# Side-chain replacements in a minibinder against a DUF465 protein

A lone tyrosine lies among arginines and aliphatic side chains at the binding site of the target, a DUF465 domain-containing protein from Rhodobacterales. The binder is a helical protein of 94 residues. All structures and effects on binding described here come from computation, with no experiment behind them.

Target sequence: MKHSVLDRVASISARVAALNRRKADLEEEIAAEELRPAPDGLRLRQLKARKLRIRDQLARYDGVLRTLKPLAGHAAARRGGLA

Starting binder sequence: MSARERMREALRRLGRYAREELAAASDNPALRAFIRVALPFADGRSAEEPEDLLYEVEDALFFLGHVRDERIRREGERLARAAKEAVEAYMRSQ

Computed backbone of the complex, before any changes:
């Protein structure tokens, strides 16, 4: 039980970190394309759609982590029993 | 038809099931978490990459395992396992 919850938190946290890096890369790509003399509108639309999907994923994972972290702490408190 | 189309259909079915169970989620945190993860599958607003889709289906299975209502757990797990198999089949076809 406890290890399963902690493993899930670690998995989601690693995905969040990777998504934040990818979001930053997309923001740089969008900015660079917008600065070109003749920006490619199809490419911009695709990049912005990918960024929006990442924002939605991050929001979902934040909610999931908020649900899971108390469970991980609660399970640890039950086992920790030193107090 | 194609592995990609089968994957999308299996994910869509799982997402539509999550949408159907919205009303039942008011007093069950595990069911709410399942719905939060799976609802985007209903309209294709989930992750783009199949590896990420697999992670999200596995998250759905994890939360369904904590749903106390046996009817919801059985049906949700059936659909989520079908989605997992479809995603894995698509990944092998790449």
């Amino acid at each position: 039980m406890k290890h399963s919850v902690l493993d899930r938190v670690a998995s989601i946290s690693a995905r969040v970190a990777a998504l934040n890096r990818r979001k930053a890369d997309l923001e740089e790509e969008i900015a660079a394309e917008e600065l070109r003399p003749a920006p490619d509108g199809l490419r911009l639309r695709q990049l912005k759609a990918r960024k929006l999907r990442i924002r939605d994923q991050l929001a979902r994972y934040d909610g999931v982590l908020r649900t899971l972290k108390p469970l991980a702490g609660h399970a640890a408190a039950r086992r920790g029993g030193l107090a | 038809m194609s592995a990609r189309e089968r994957m999308r259909e299996a994910l869509r079915r799982l997402g539509r099931y999550a949408r159907e169970e919205l009303a039942a989620a008011s007093d069950n945190p595990a069911l709410r978490a399942f719905i939060r993860v799976a609802l985007p599958f209903a309209d294709g607003r989930s992750a783009e990459e199949p590896e990420d889709l697999l992670y999200e289906v596995e998250d759905a299975l994890f939360f369904l395992g904590h749903v106390r209502d046996e009817r919801i757990r059985r049906e949700g797990e059936r659909l989520a396992r079908a989605a997992k198999e479809a995603v894995e089949a698509y990944m092998r076809s790449q």

Each candidate is made from, and compared with, the best design so far, called the incumbent. All replacements are in the binder.

## Helices 2 and 3 across the site

Probably, p.Arg36Gln with p.Phe63Leu leaves the binder holding the target more tightly. Arg36, in helix 2, packs against target Arg60 and Gly63, whereas Gln36 keeps Gly63 and hydrogen-bonds to the backbone of target Val64. In helix 3, Leu63 retains the contact of Phe63 with target Leu68 but gives up Val64. Elsewhere, binder Ala33 and Asp59 gain packing on target Thr67 and Ile12, respectively, while binder Glu56 loses its salt bridge to Arg60. Removing a positive charge near Arg60 may help, although neither replacement is tested alone. Both are carried forward.

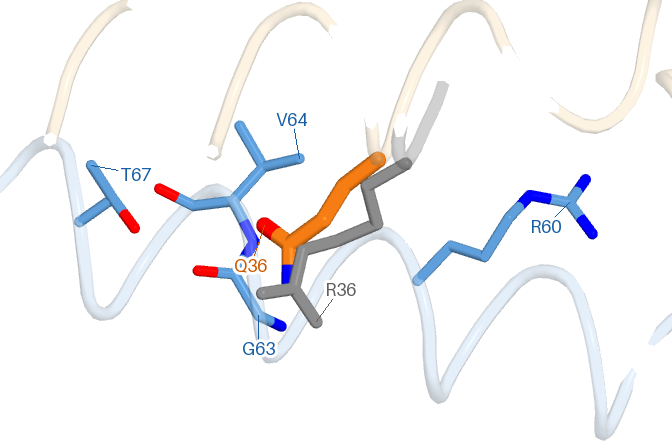
The p.Arg36Gln replacement near target Arg60, Gly63, Val64 and Thr67, with the old side chain gray, the new one orange and target residues blue. Dashes in these pictures mark polar contacts in a single prediction; the text goes by what most predictions agree on, which may be fewer bonds.

The candidate with p.Glu56Lys and p.Phe62Glu is predicted to bind far less strongly than the incumbent. In helix 3, Glu56 hydrogen-bonds to and packs on target Tyr61, and Phe62 covers target Ser4, Val5 and Arg8. The candidate cannot be placed with confidence, so its contacts are unknown. A lysine near target Arg60 and the loss of an aromatic surface are both plausible liabilities.

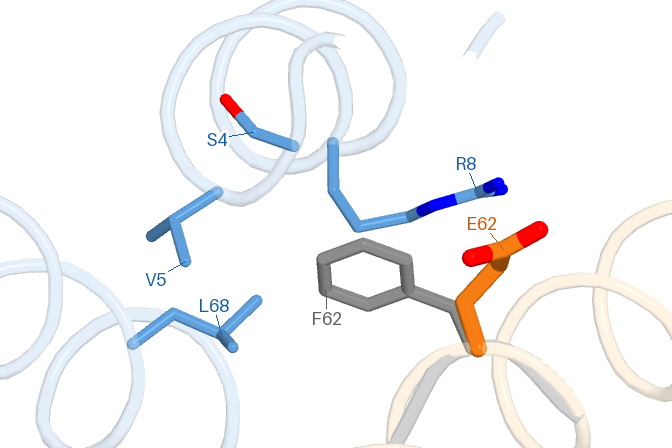
The p.Phe62Glu replacement, laid onto the earlier design's pose, with target Ser4, Val5, Arg8 and Leu68.

For p.Asp59Thr with p.Leu63Gln, the model expects binding to fall sharply. Binder Asp59 forms salt bridges with target Arg8 and Arg15 and packs on Ile12, while Leu63 meets target Leu68. No reliable binding geometry emerges for the candidate. Threonine lacks the charge for those bridges, and glutamine is a polar partner for leucine, so either could be responsible.

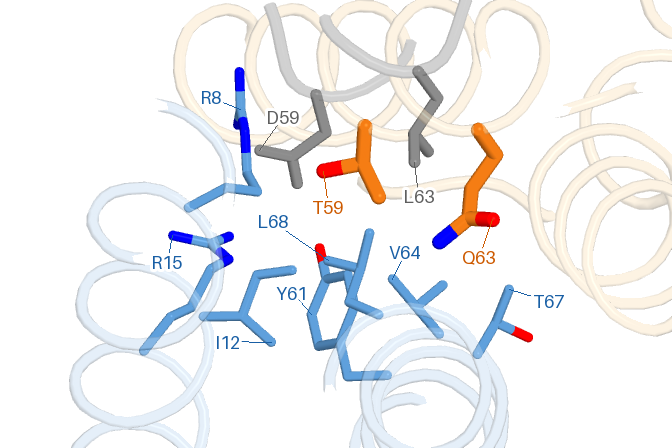
The p.Asp59Thr and p.Leu63Gln replacements among target residues including Arg8, Arg15 and Leu68.

## Helix 2 at the aliphatic patch

Together, p.Pro29Ala and p.Ala30Phe probably tighten binding. Both original residues only graze target Thr67. Ala29 now packs on target Leu71, and Phe30 spans target Val5, Leu68 and Leu71. The salt bridge between binder Glu56 and target Arg60 also returns. The ring appears to cover hydrophobic surface that alanine cannot reach, though removing proline may contribute as well. This candidate becomes the incumbent.

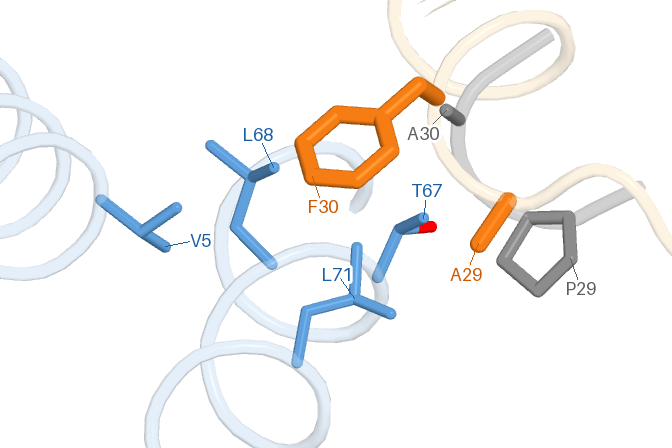
The p.Pro29Ala and p.Ala30Phe replacements with target Val5, Thr67, Leu68 and Leu71.

## The loop and helix 3 along the arginines

With p.Ser46Arg and p.Asp59Glu, the binder is computed to bind much less strongly than the incumbent. Loop position 46 stays at the margin of the site, brushing target Arg60. Glu59 keeps the Arg8 salt bridge and Ile12 packing of Asp59 but loses target Arg15, which pairs with binder Asp52 instead. New hydrogen bonds from binder Gln36 and Tyr55 do not compensate. The longer acid may be poorly placed to bridge both arginines, and the added positive charge may also be unwelcome.

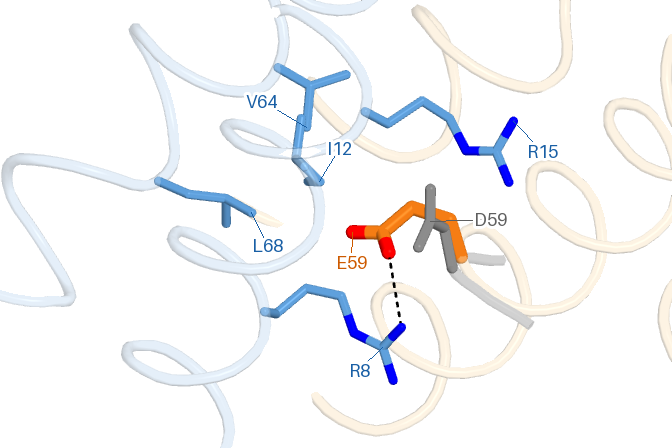
The p.Asp59Glu replacement with target Arg8, Ile12, Arg15, Val64 and Leu68.

For p.Asp59Phe alone, the model expects a steep drop in binding. The ring packs on target Arg8, Ile12, Val64 and Leu68, but both salt bridges of Asp59 disappear, and binder Asp52 again takes up Arg15. This single replacement suggests that charge pairing is worth more here than broader hydrophobic contact.

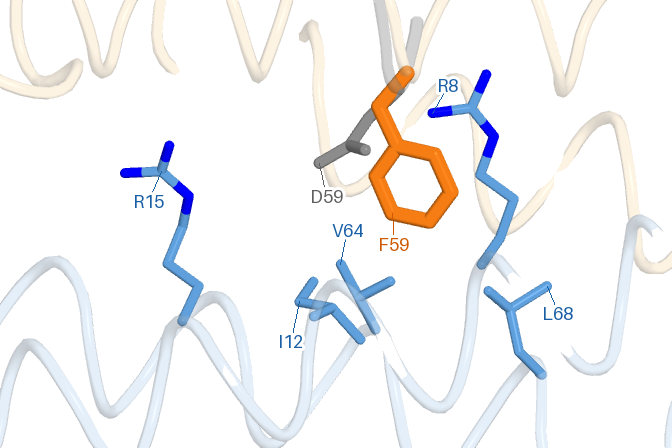
The p.Asp59Phe replacement with target Arg8, Ile12, Arg15, Val64 and Leu68.

Probably, p.Tyr55Trp with p.His66Phe loosens the binder's hold. Trp55 lies against target Arg15, as Tyr55 does, and Phe66 packs on target Val5, where His66 only skims Met1. However, binder Asp59 loses its packing on target Ile12. The larger rings may disturb the seating of helix 3, but the contacts give no firm explanation.

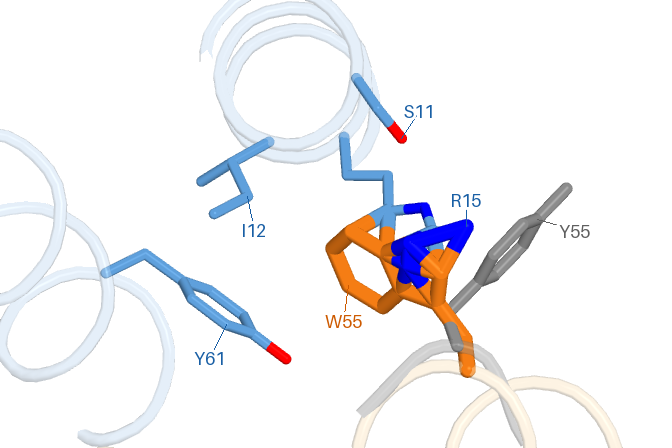
The p.Tyr55Trp replacement with target Ser11, Ile12, Arg15 and Tyr61.

The candidate carrying p.Glu56Arg and p.Glu58Ile is predicted to bind less strongly than the incumbent. Glu56 hydrogen-bonds to target Gln57 and Tyr61 and pairs with Arg60, whereas Arg56 loses these interactions and brings a like charge close to Arg60. Binder Glu48 also shifts from target Arg53 to Gln57. Position 58 has scant contact with target Arg8 before and after, so the charge reversal at 56 is the likelier cause.

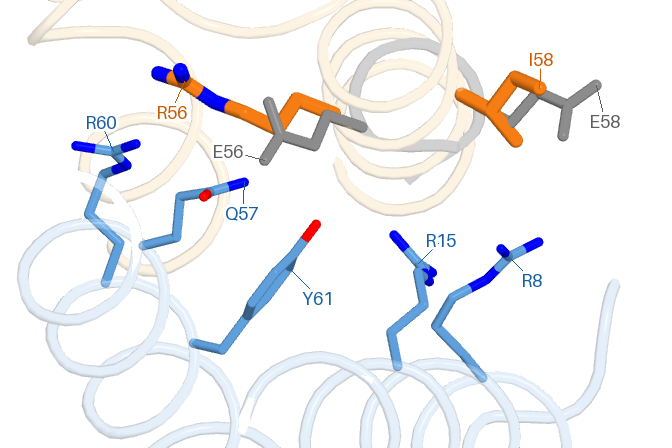
The p.Glu56Arg and p.Glu58Ile replacements with target Arg8, Arg15, Gln57, Arg60 and Tyr61.

## Around target Val64 and Leu68

For p.Phe30Arg with p.Leu63Phe, the model expects binding to fall greatly. In the incumbent, binder Phe30 and Leu63 both meet target Leu68, with Phe30 also covering Val5 and Leu71. The candidate's position on the target is uncertain. Arginine presumably suits this nonpolar patch poorly, and the restored bulk at 63 may add to the cost.

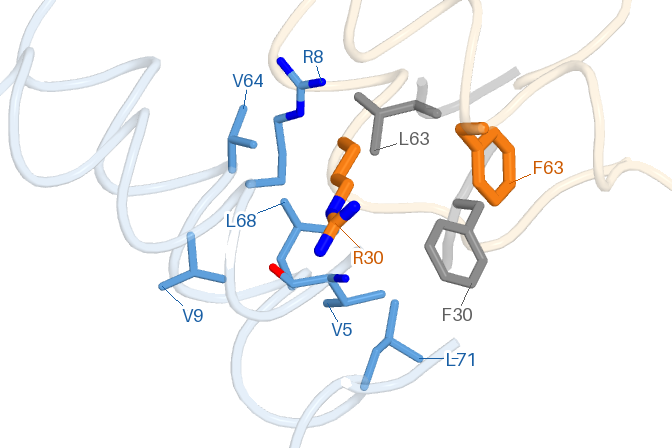
The p.Phe30Arg and p.Leu63Phe replacements, laid onto the earlier design's pose, near target Val5, Val64, Leu68 and Leu71.

In combination, p.Arg32Thr and p.Gln36Val probably weaken binding. Position 32 in helix 2 makes no consistent target contact in either form. In this incumbent, Gln36 packs on target Val64 and hydrogen-bonds to Thr67. Val36 packs on Arg60 and Val64 but cannot supply that side-chain hydrogen bond, which may account for the decline.

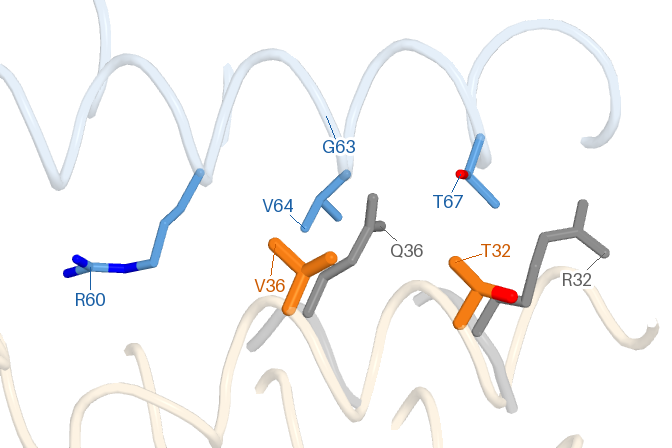
The p.Gln36Val and p.Arg32Thr replacements with target Arg60, Gly63, Val64 and Thr67.

The candidate with p.Phe30Ala and p.Tyr55Phe is modelled as binding far less strongly than the incumbent. Ala30 gives up target Val5, Leu68 and Leu71 and merely grazes Thr67. Phe55 keeps target Arg15 and adds Ser11, Ile12 and Tyr61, but the Arg15 salt bridge passes from binder Asp59 to Asp52. Both the uncovered patch and the altered charge pairing could contribute.

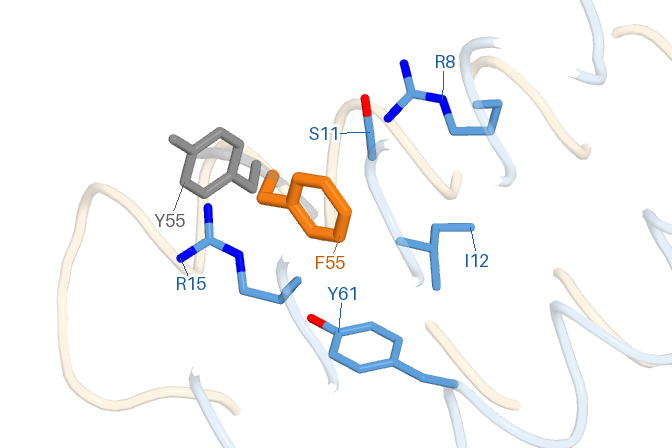
The p.Tyr55Phe replacement with target Arg8, Ser11, Ile12, Arg15 and Tyr61.

## Facing target Arg53 and Arg60

For p.Pro40Asp with p.Glu48Lys, the model expects a large fall in binding. Pro40, in helix 2, packs on target Arg60, while Asp40 scarcely reaches it despite the opposite charge. Loop residue Glu48 forms a salt bridge with target Arg53, whereas Lys48 has no stable partner. The hydrogen bond from binder Glu56 to target Tyr61 and the packing of binder Leu63 on target Leu68 also vanish, suggesting a wider disturbance.

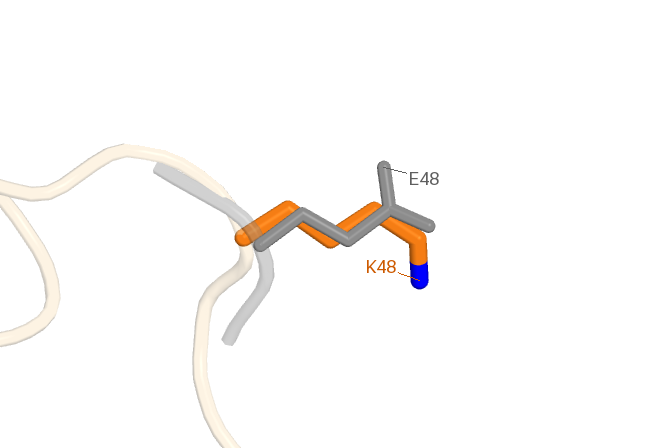
The p.Glu48Lys replacement, with the old binder laid onto the new pose and no target residue near enough to draw.

## Helix 3 and the edges of the site

Probably, p.Leu63Val leaves the binder gripping the target more tightly. Valine packs on target Leu68 just as leucine does, and binder Ala33 loses its contact with target Thr67. These contacts do not explain the gain, though a more compact hydrophobic side chain may fit better. The replacement is carried forward.

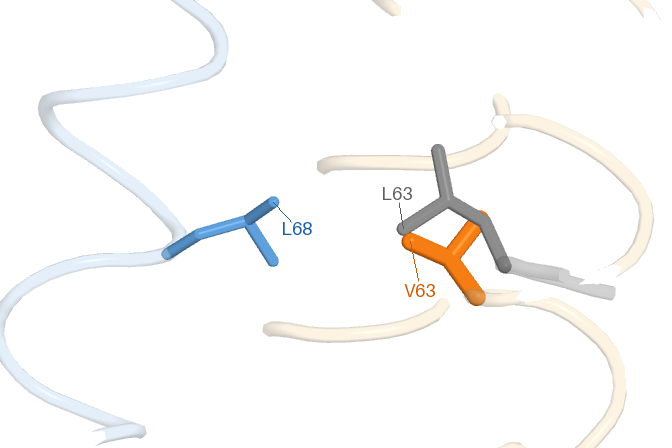
The p.Leu63Val replacement beside target Leu68.

With p.Pro50Ala and p.Glu58Asp, the candidate is predicted to bind about as strongly as the incumbent. Position 50 in helix 3 has no regular target partner, and either acid at 58 only brushes target Arg8. Little changes at the interface, and the incumbent stays.

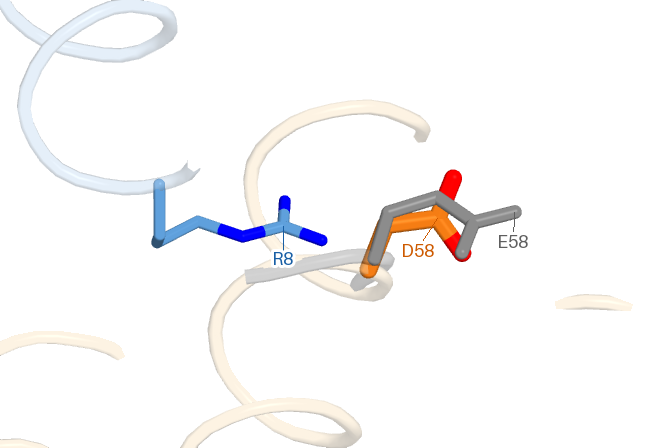
The p.Glu58Asp replacement beside target Arg8.

For p.Glu51Arg with p.His66Asn, the model expects binding to hold roughly level. Position 51 makes no lasting target contact, which probably explains why this charge reversal is tolerated. Asn66 gives up only the faint contact of His66 with target Val5. Neither replacement is kept.

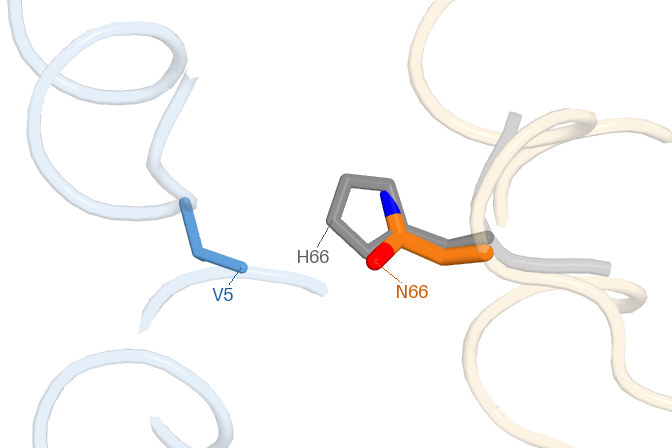
The p.His66Asn replacement near target Val5.

## Helix 2 at target Leu71

Probably, p.Ala29Ser with p.Phe30Arg leaves the binder holding the target much less tightly. Binder Ala29 and Phe30 together cover target Val5, Leu68 and Leu71, and their polar substitutes yield no dependable model of the complex. Both candidates containing Arg30 behave this way, which points to a need for nonpolar bulk, although each carries a second replacement.

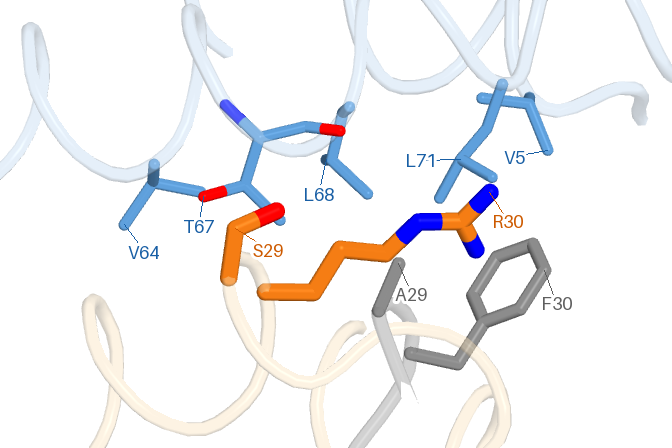
The p.Phe30Arg and p.Ala29Ser replacements, laid onto the earlier design's pose, with target Val5, Val64, Thr67, Leu68 and Leu71.

## The complete interface

The best design differs from the start by p.Pro29Ala, p.Ala30Phe, p.Arg36Gln and p.Phe63Val. Its interface is modelled with confidence, and it is predicted to bind far more strongly than the starting binder.

Final binder sequence: MSARERMREALRRLGRYAREELAAASDNAFLRAFIQVALPFADGRSAEEPEDLLYEVEDALFVLGHVRDERIRREGERLARAAKEAVEAYMRSQ

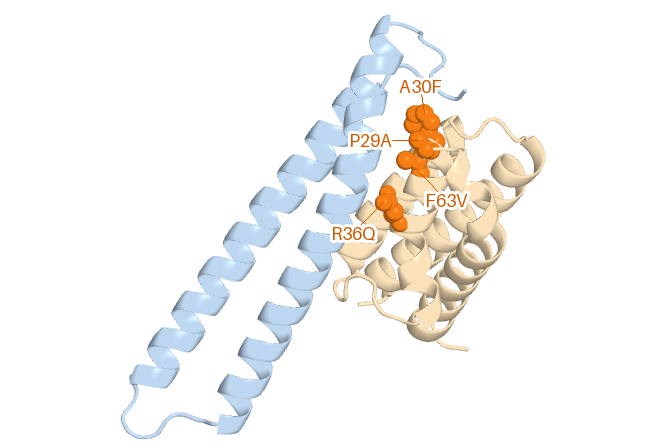
The final complex, with the target pale blue, the binder pale orange and the side chains that differ from the start as orange spheres.

The predictions favor nonpolar cover for the target's aliphatic patch: an aromatic ring at binder position 30 over Val5, Leu68 and Leu71, alanine at 29, a compact valine at 63 against Leu68, and Phe62 over Ser4, Val5 and Arg8. At 36, they favor a neutral side chain able to hydrogen-bond, such as glutamine.

The target's arginines call for well-placed acids. Binder Asp59 bridges Arg8 and Arg15, Glu56 engages Arg60 and Tyr61, Glu48 pairs with Arg53, and Asp52 reaches Arg22. Binder Pro40 and Tyr55 add packing on Arg60 and Arg15, respectively, while positions 50, 51, 58 and 66 appear tolerant of some change. Although most evidence comes from paired replacements, the predictions argue against positive charge at 48 or 56, polar or charged groups on the aliphatic patch, and trading the salt bridges of Asp59 for extra packing.